The target is a ribosomal L7Ae/L30e/S12e/Gadd45 family protein from Alicyclobacillus sp. SO9.

Target sequence: MIGLARKAGKVSVGSTASFAAVTNRSANAGLLAVDAGGNTSKKFRDKCAFYNIPLLEVFSKEELGRACGRNEATLVTVNDPGFAAKLIEYSGEN

Starting nanobody, numbered sequentially: DVQLQESGGGLVQAGGSLRLSCAASGSIDSFYLMGWWRQAPGKEREFVARISSSGYTRLADSVKGRFTISIDSAENTLALQMNRLKPEDTAVYYCFAFSDDLYWGQGTQVTVSS

Predicted complex (target, then binder):
């Protein structure tokens, strides 16, 4: 399993941390679980759009969780410009 | 160190089909994404398709409805089924795998004749 959890300070995991990373402009990309729902998902989409943060809806809660050393995660931000750019490019979203 | 090896390329007439395979030396479940890019002579490489470990896919608009991407976890391979091939699909097709690092295969030639 992957090194997102091992890049301390380069990701924010969970609702509170992810919203903070978007609003303080440290986020280079947002990740929203494809199987997420409800009001939090809409708010996160709106915040990313407002702050011009690319948003990827590519991974499940389980996949994001494993990537970050958790059972699941609904919201994650990538706070490293290089890694975010690669993830966007190879997800086919740009 | 991960190694990727493509196979299944070749020459085919327009309207035909090919199935590309990509064998990985490491566990295919360890990547965020796997997929395919292609590069035609004299052109920039372009995205073709990608798939997540849970099966969430995206295909480029130019191949949507004709190509299908899949993972065979039992054989530890990625596949690209290419149907209704057109001459403009002629290119070298590269398998990629993405995790903390980005890995590429050496490429397999697909040539579609009219």
């Amino acid at each position: 399993m992957i090194g997102l959890a091992r890049k301390a300070g380069k990701v924010s995991v969970g609702s509170t941390a992810s919203f903070a990373a978007v609003t303080n402009r440290s986020a280079n990309a947002g990740l929203l679980a494809v199987d997420a729902g409800g009001n939090t998902s809409k708010k996160f989409r709106d915040k990313c759009a407002f702050y011009n943060i690319p948003l990827l809806e590519v991974f499940s809660k389980e996949e994001l969780g494993r990537a970050c050393g958790r059972n699941e995660a609904t919201l994650v931000t990538v706070n490293d410009p290089g890694f975010a750019a690669k993830l966007i490019e190879y997800s086919g979203e740009n | 160190d991960v190694q990727l090896q493509e196979s299944g390329g070749g020459l085919v007439q327009a309207g035909g089909s090919l199935r590309l395979s990509c064998a990985a030396s490491g566990s295919i479940d360890s990547f965020y994404l796997m997929g395919w890019w292609r590069q035609a002579p004299g052109k920039e490489r372009e995205f073709v398709a990608r798939i997540s470990s849970s099966g969430y896919t995206r295909l480029a608009d130019s191949v949507k409805g004709r190509f299908t991407i899949s993972i065979d976890s039992a054989e530890n391979t990625l596949a690209l089924q290419m149907n209704r091939l057109k001459p403009e699909d002629t290119a070298v097709y590269y398998c990629f795998a993405f995790s903390d690092d980005l890995y590429w295969g050496q490429g397999t030639q697909v040539t579609v004749s009219s």

All structures and binding effects here are computed, not measured, and could be wrong.

The first variant carries Ser30Tyr and Phe98Lys. The binder's Ser30 has no steady contact, while Phe98 in CDR3 rests against target Phe83, Lys86 and Leu87. What follows for predicted binding is a large impairment, with no reliable docking. Putting a positive charge on a greasy patch beside Lys86 is the likelier culprit.

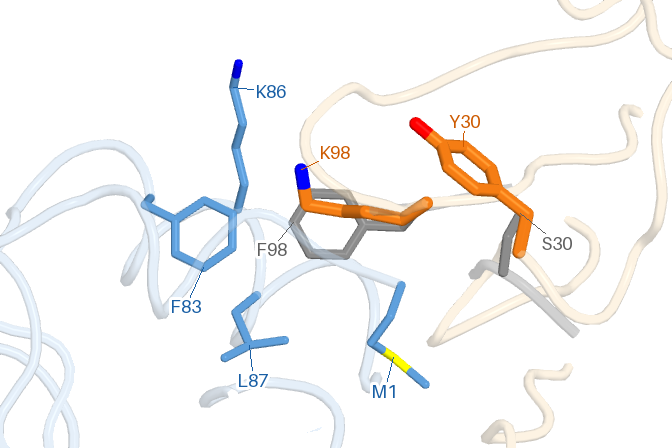
Phe98Lys and Ser30Tyr overlaid on the earlier pose near target Met1, Phe83, Lys86 and Leu87, with old side chains gray, new ones orange and target residues blue. These views use one predicted model apiece and draw its polar contacts as dashes; the text follows the consensus of the predictions, so the two can differ.

Next come Ser54Leu and Leu102Val. Ser54 in CDR2 hydrogen-bonds to target Glu63, and Leu102 in CDR3 touches target Tyr90. The variant's predicted engagement intensifies, making it the best design so far. Leu54 keeps the backbone bond and lies against Glu62 and Glu63, Val102 stays on Tyr90, and binder Asp101 gains a salt bridge to Lys86. Covering the glutamates' carbon stems may help, though neither mutation is tested alone.

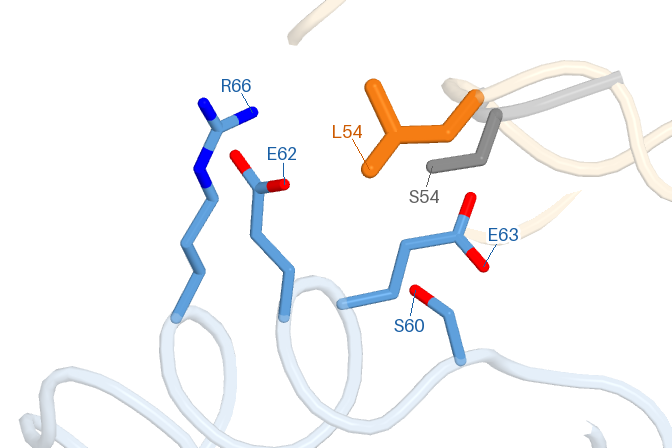
Ser54Leu beside target Ser60, Glu62, Glu63 and Arg66.

Ser52Arg replaces a CDR2 serine that touches target Phe59 and hydrogen-bonds to Glu63. Computed engagement is greatly reduced relative to the best design so far, and no credible complex emerges. Arginine is probably too long for this spot, despite the nearby acid.

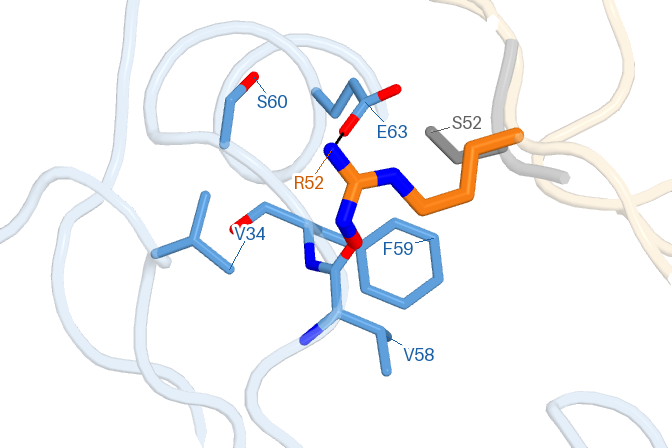
Ser52Arg among target Val58, Phe59, Ser60 and Glu63.

Ser30Val and Phe98Met alter a serine grazing target Met1 and the ring that now spans target Phe83, Lys86, Leu87 and Tyr90. Predicted binding afterward is weaker. Val30 remains peripheral, while Met98 loses Phe83, suggesting that a flexible chain covers this patch less well.

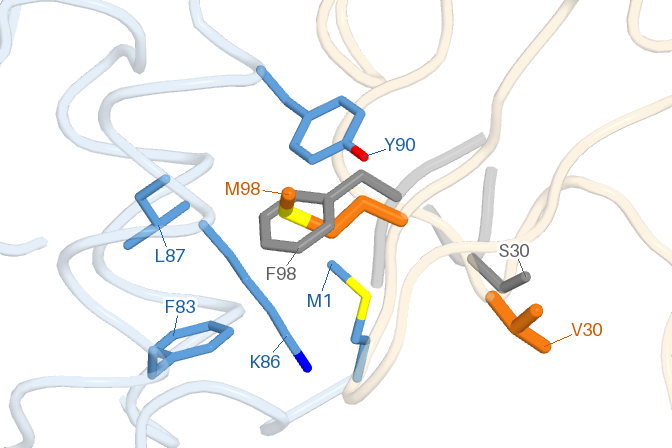
Phe98Met and Ser30Val with target Met1, Phe83, Lys86, Leu87 and Tyr90.

Arg50Lys, Ser53Pro and Ser99Asn come together. In CDR2, Arg50 touches target Val58 and bonds to the Ser91 backbone, and Ser53 bonds to Glu63; Ser99 in CDR3 only brushes Phe83. With these applied, binding is expected to go sharply down. The binder's placement becomes uncertain, so blame is hard to assign, but lysine may not reproduce arginine's reach and hydrogen bonding.

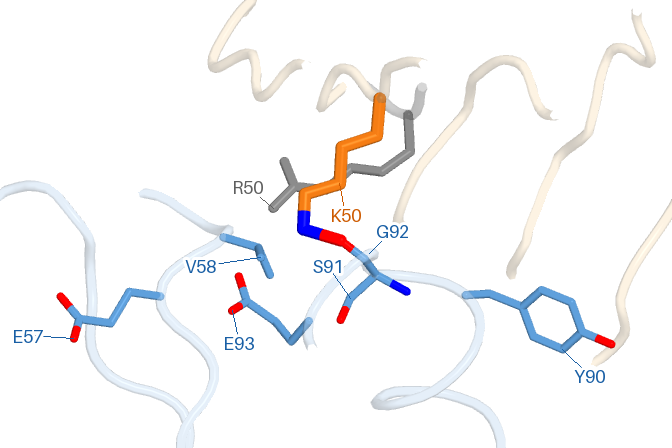
Arg50Lys near target Val58, Ser91, Gly92 and Glu93.

Phe98Trp enlarges the ring lying across target Phe83, Lys86, Leu87 and Tyr90. It is worth a look because it impairs predicted binding. Tryptophan keeps Phe83 and Leu87 but loses the other partners, so shape seems to matter more than size.

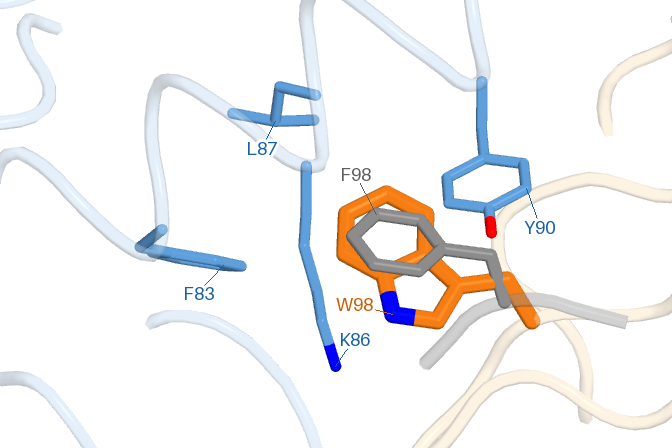
Phe98Trp against target Phe83, Lys86, Leu87 and Tyr90.

The binder is next changed by Phe96Tyr and Phe98Leu, at CDR3 rings that both touch target Tyr90. The modelled result is no net effect, so neither is kept. Leu98 loses target Phe83, while Tyr96 adds a hydrogen bond to the Tyr90 backbone. The gain may offset the loss.

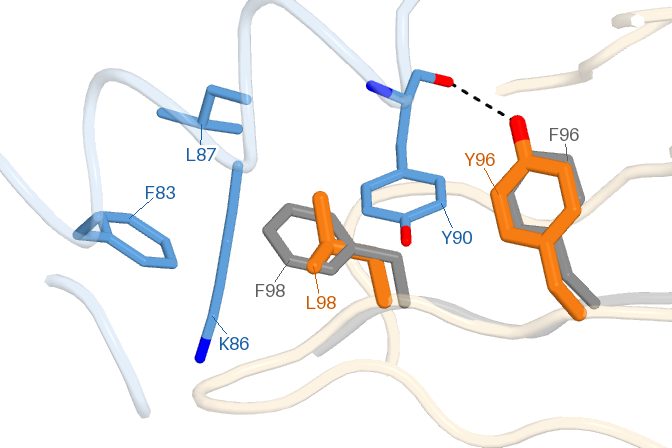
Phe98Leu and Phe96Tyr by target Phe83, Lys86, Leu87 and Tyr90.

Leu54His swaps the leucine covering target Glu62 and Glu63. Predicted engagement remains steady, and leucine stays. Histidine keeps those contacts and adds a hydrogen bond to Ser60, which perhaps only repays the cost of shedding water.

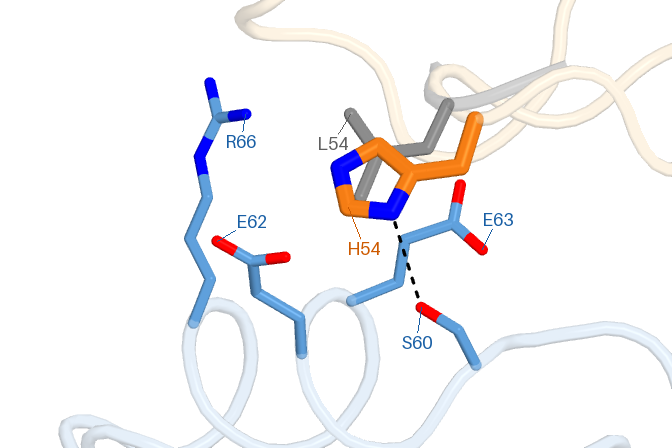
Leu54His near target Ser60, Glu62 and Glu63.

Ser52Thr adds a methyl to the serine that touches target Phe59 and bonds to Glu63. Computed engagement improves, and this becomes the best design so far. Threonine retains both interactions and also reaches Val58, apparently filling a small gap without giving up the hydroxyl.

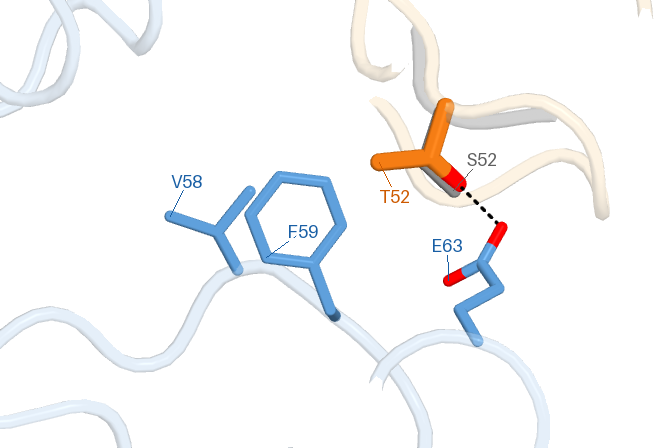
Ser52Thr with target Val58, Phe59 and Glu63.

Arg58Lys alters a CDR2 arginine that lies along target Gly92 and Glu93, forming a salt bridge with the latter. Predicted binding is about the same, and the variant is set aside. Lysine keeps the bridge but not the packing, which suggests the packing contributes little.

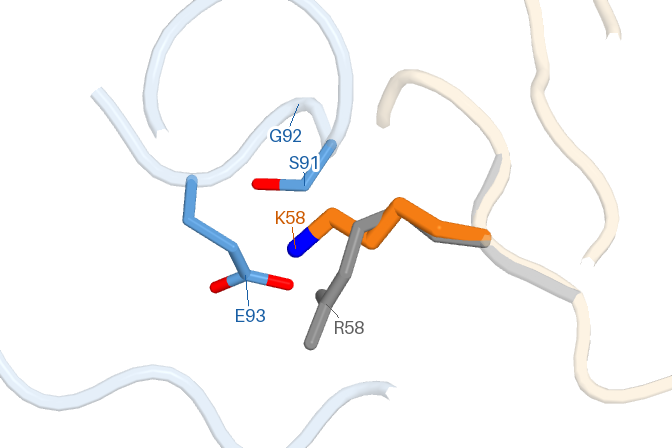
Arg58Lys beside target Ser91, Gly92 and Glu93.

Ser30Asn changes the CDR1 serine that skims target Met1. With it applied, binding is expected to stay flat, so serine remains. Asparagine makes equally little contact, as befits a position at the rim.

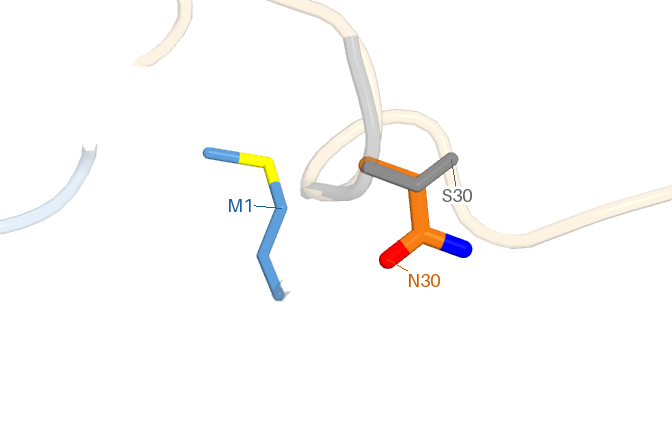
Ser30Asn near target Met1.

Thr52Val and Leu54Tyr alter the threonine touching target Val58, Phe59 and Glu63, and the leucine over Glu62 and Glu63. The pair greatly impairs predicted binding. Val52 loses Val58 and presses against Glu63 with no hydroxyl to offer, which is probably costly. Tyr54 gains Ser60 and a bond to Glu62, but binder Tyr56 loses Ser60, so crowding may contribute.

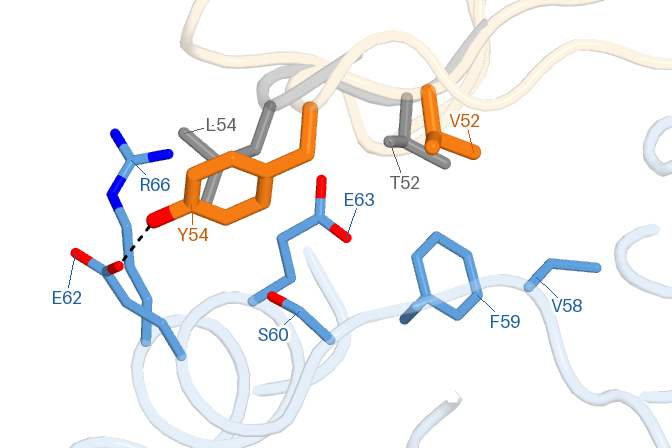
Leu54Tyr and Thr52Val among target Val58, Phe59, Ser60, Glu62 and Glu63.

Leu33Lys replaces a CDR1 leucine nestled against target Phe59, Tyr90 and Ser91. What follows is a severe predicted impairment, with no dependable binding arrangement. Burying a charge between aromatic rings is the likely problem.

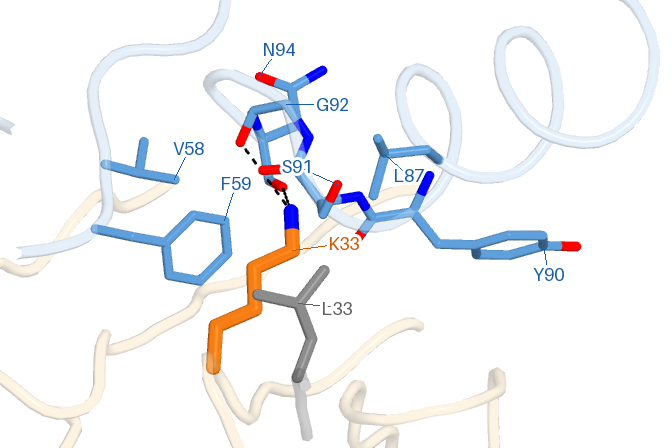
Leu33Lys near target Phe59, Leu87, Tyr90 and Ser91.

The next variant combines Tyr32Thr, Tyr56Leu and Phe98Val. Tyr32 in CDR1 bonds to the backbone of target Gly3 and Leu4 and touches Phe59 and Phe83. Tyr56 in CDR2 meets Val34, Ser60 and Glu63, and Phe98 covers its usual patch. Modelled engagement fades. Thr32 and Leu56 touch only Phe59, and Val98 only Phe83. The lost coverage probably outweighs new contacts elsewhere, including a salt bridge from binder Arg45 to target Glu89.

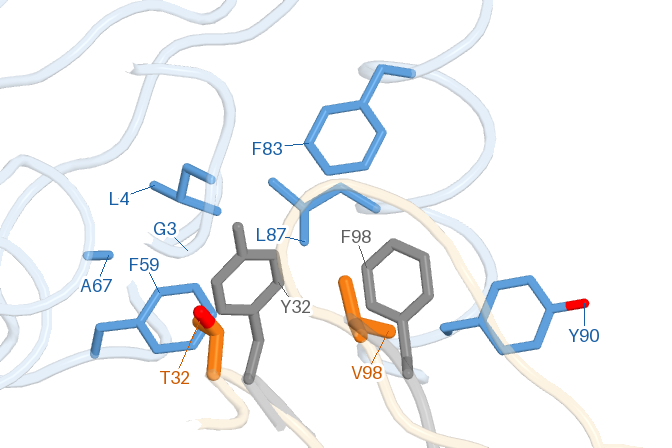
Tyr32Thr and Phe98Val with target Gly3, Leu4, Phe59, Phe83, Leu87 and Tyr90.

Asp29Ser, Tyr32Leu and Arg58Lys follow. Asp29 in CDR1 grazes target Met1, Tyr32 reaches Gly3, Leu4, Phe59 and Phe83, and Arg58 pairs with Glu93. Predicted engagement improves, and all are carried into the best design so far. Ser29 brushes Arg66, Leu32 keeps only Phe59, and Lys58 makes only glancing contact. These sparser contacts don't explain the gain. Arg58Lys alone was neutral, which tentatively points to the CDR1 mutations.

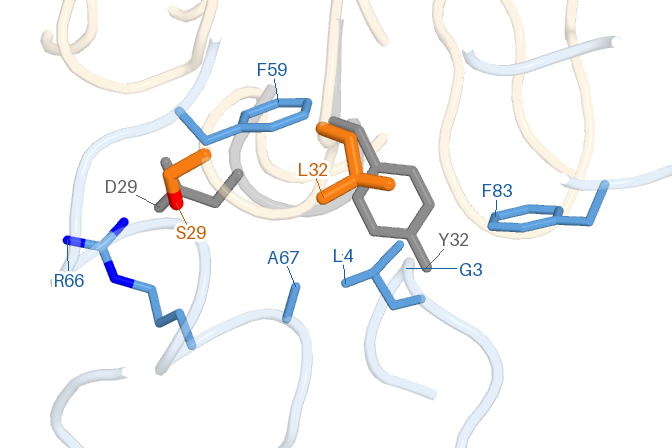
Tyr32Leu and Asp29Ser near target Gly3, Leu4, Phe59, Arg66 and Phe83.

Leu32Ala and Leu54Phe replace the leucines on target Phe59 and on Glu62 and Glu63, respectively. Binding afterward is predicted to be weaker. Ala32 still touches Phe59, and Phe54 adds Arg66 to its partners. Alanine may bury too little surface, or the ring may be too bulky.

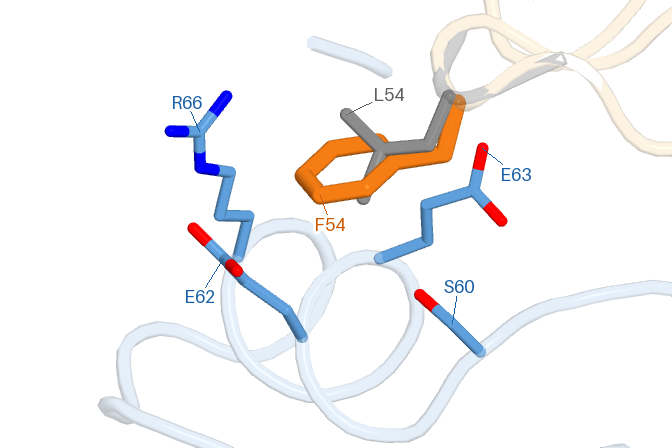
Leu54Phe beside target Glu62, Glu63 and Arg66.

Ser53Pro and Ser99Asp change a serine bonded to target Glu63 and another skimming Gly3 and Phe83. Binding is expected to stay flat, so neither is adopted. Pro53 loses its hydrogen bonds and Asp99 stays marginal, while binder Asp100 gains a salt bridge to target Lys7 and Asp101 loses its own to Lys86. Proline's tolerance here makes Arg50Lys the stronger suspect in the earlier variant containing both.

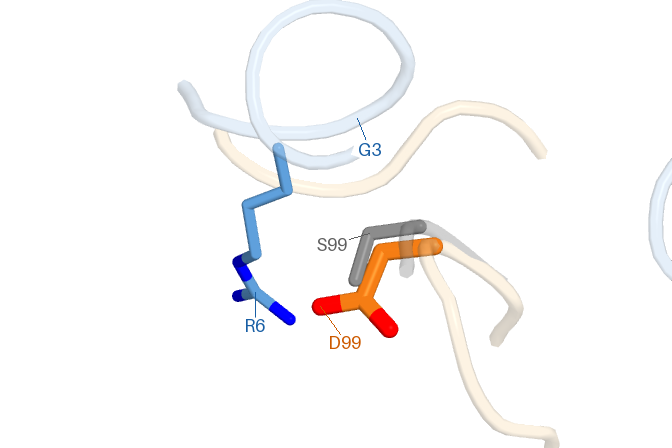
Ser99Asp near target Gly3 and Arg6.

Leu32Tyr, Lys58Thr and Asp100Gln alter the leucine on target Phe59, the lysine near Glu93 and a CDR3 aspartate brushing Gly3 and Phe83. Together they impair predicted binding. Tyr32 regains its bonds to Gly3 and Leu4, Thr58 stays peripheral, and Gln100 meets Gly3, but binder Phe98 loses Tyr90. That loss or the removed charges could be responsible.

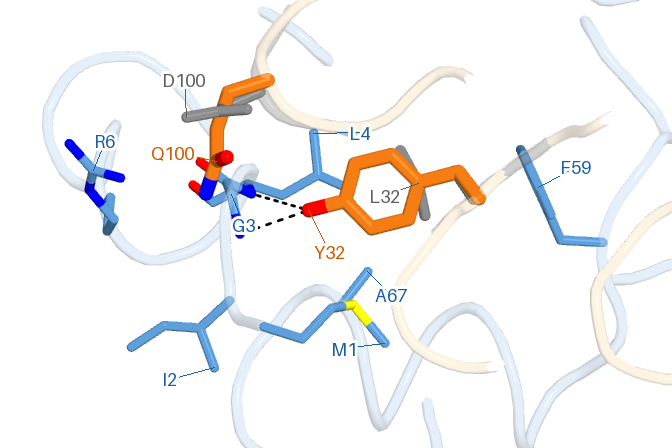
Leu32Tyr and Asp100Gln with target Met1, Gly3, Leu4, Phe59 and Ala67.

The binder is then changed by Leu33Thr, Arg50Gln and Leu54Asn. Leu33 sits against target Phe59, Tyr90 and Ser91, Arg50 bonds to Ser91 and Glu93, and Leu54 covers Glu62 and Glu63. The predicted impairment is large, and no convincing complex forms. Losing hydrophobic packing and a salt bridge at once is probably too much.

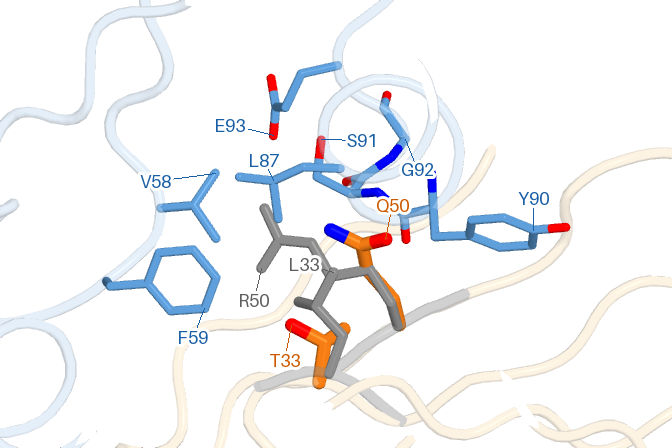
Arg50Gln and Leu33Thr overlaid on the earlier pose near target Val58, Phe59, Tyr90, Ser91 and Glu93.

The best design overall carries Asp29Ser, Tyr32Leu, Ser52Thr, Ser54Leu, Arg58Lys and Leu102Val. It has a confidently modelled interface and is predicted to bind far better than the starting nanobody.

Final sequence: DVQLQESGGGLVQAGGSLRLSCAASGSISSFLLMGWWRQAPGKEREFVARITSLGYTKLADSVKGRFTISIDSAENTLALQMNRLKPEDTAVYYCFAFSDDVYWGQGTQVTVSS

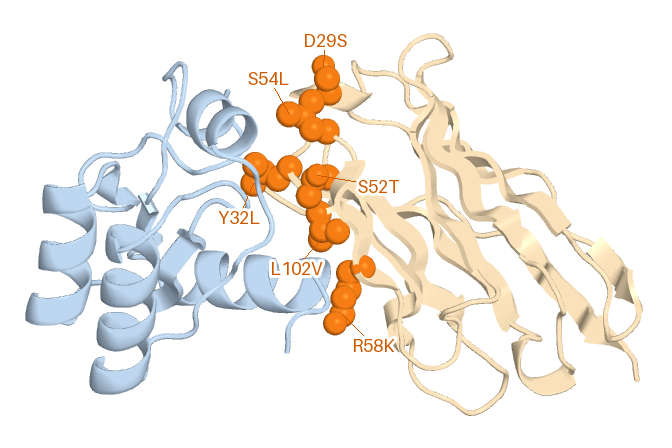
The final complex, with the target pale blue, the binder pale orange and mutated side chains as orange spheres.

The predictions favor a hydrophobic center: binder Leu33 against target Phe59 and Tyr90, and Phe98 across Phe83, Lys86, Leu87 and Tyr90. Binder Trp37, Phe96, Val102 and Trp104 also surround Tyr90, and Leu32 suffices beside Phe59. In CDR2, they favor a small hydroxyl-bearing residue at 52, ideally threonine, bonded to target Glu63, with leucine or histidine at 54. Arg50, which holds target Ser91 and Glu93, looks worth keeping, though it was never changed alone. Binder positions 30, 53, 58 and 99 tolerate some substitution.

The predictions argue against lysine at binder position 33, arginine at 52 and tryptophan at 98. Less certainly, since these came with other mutations, they also disfavor a charge at 98, losing the hydroxyl at 52, and phenylalanine or tyrosine at 54.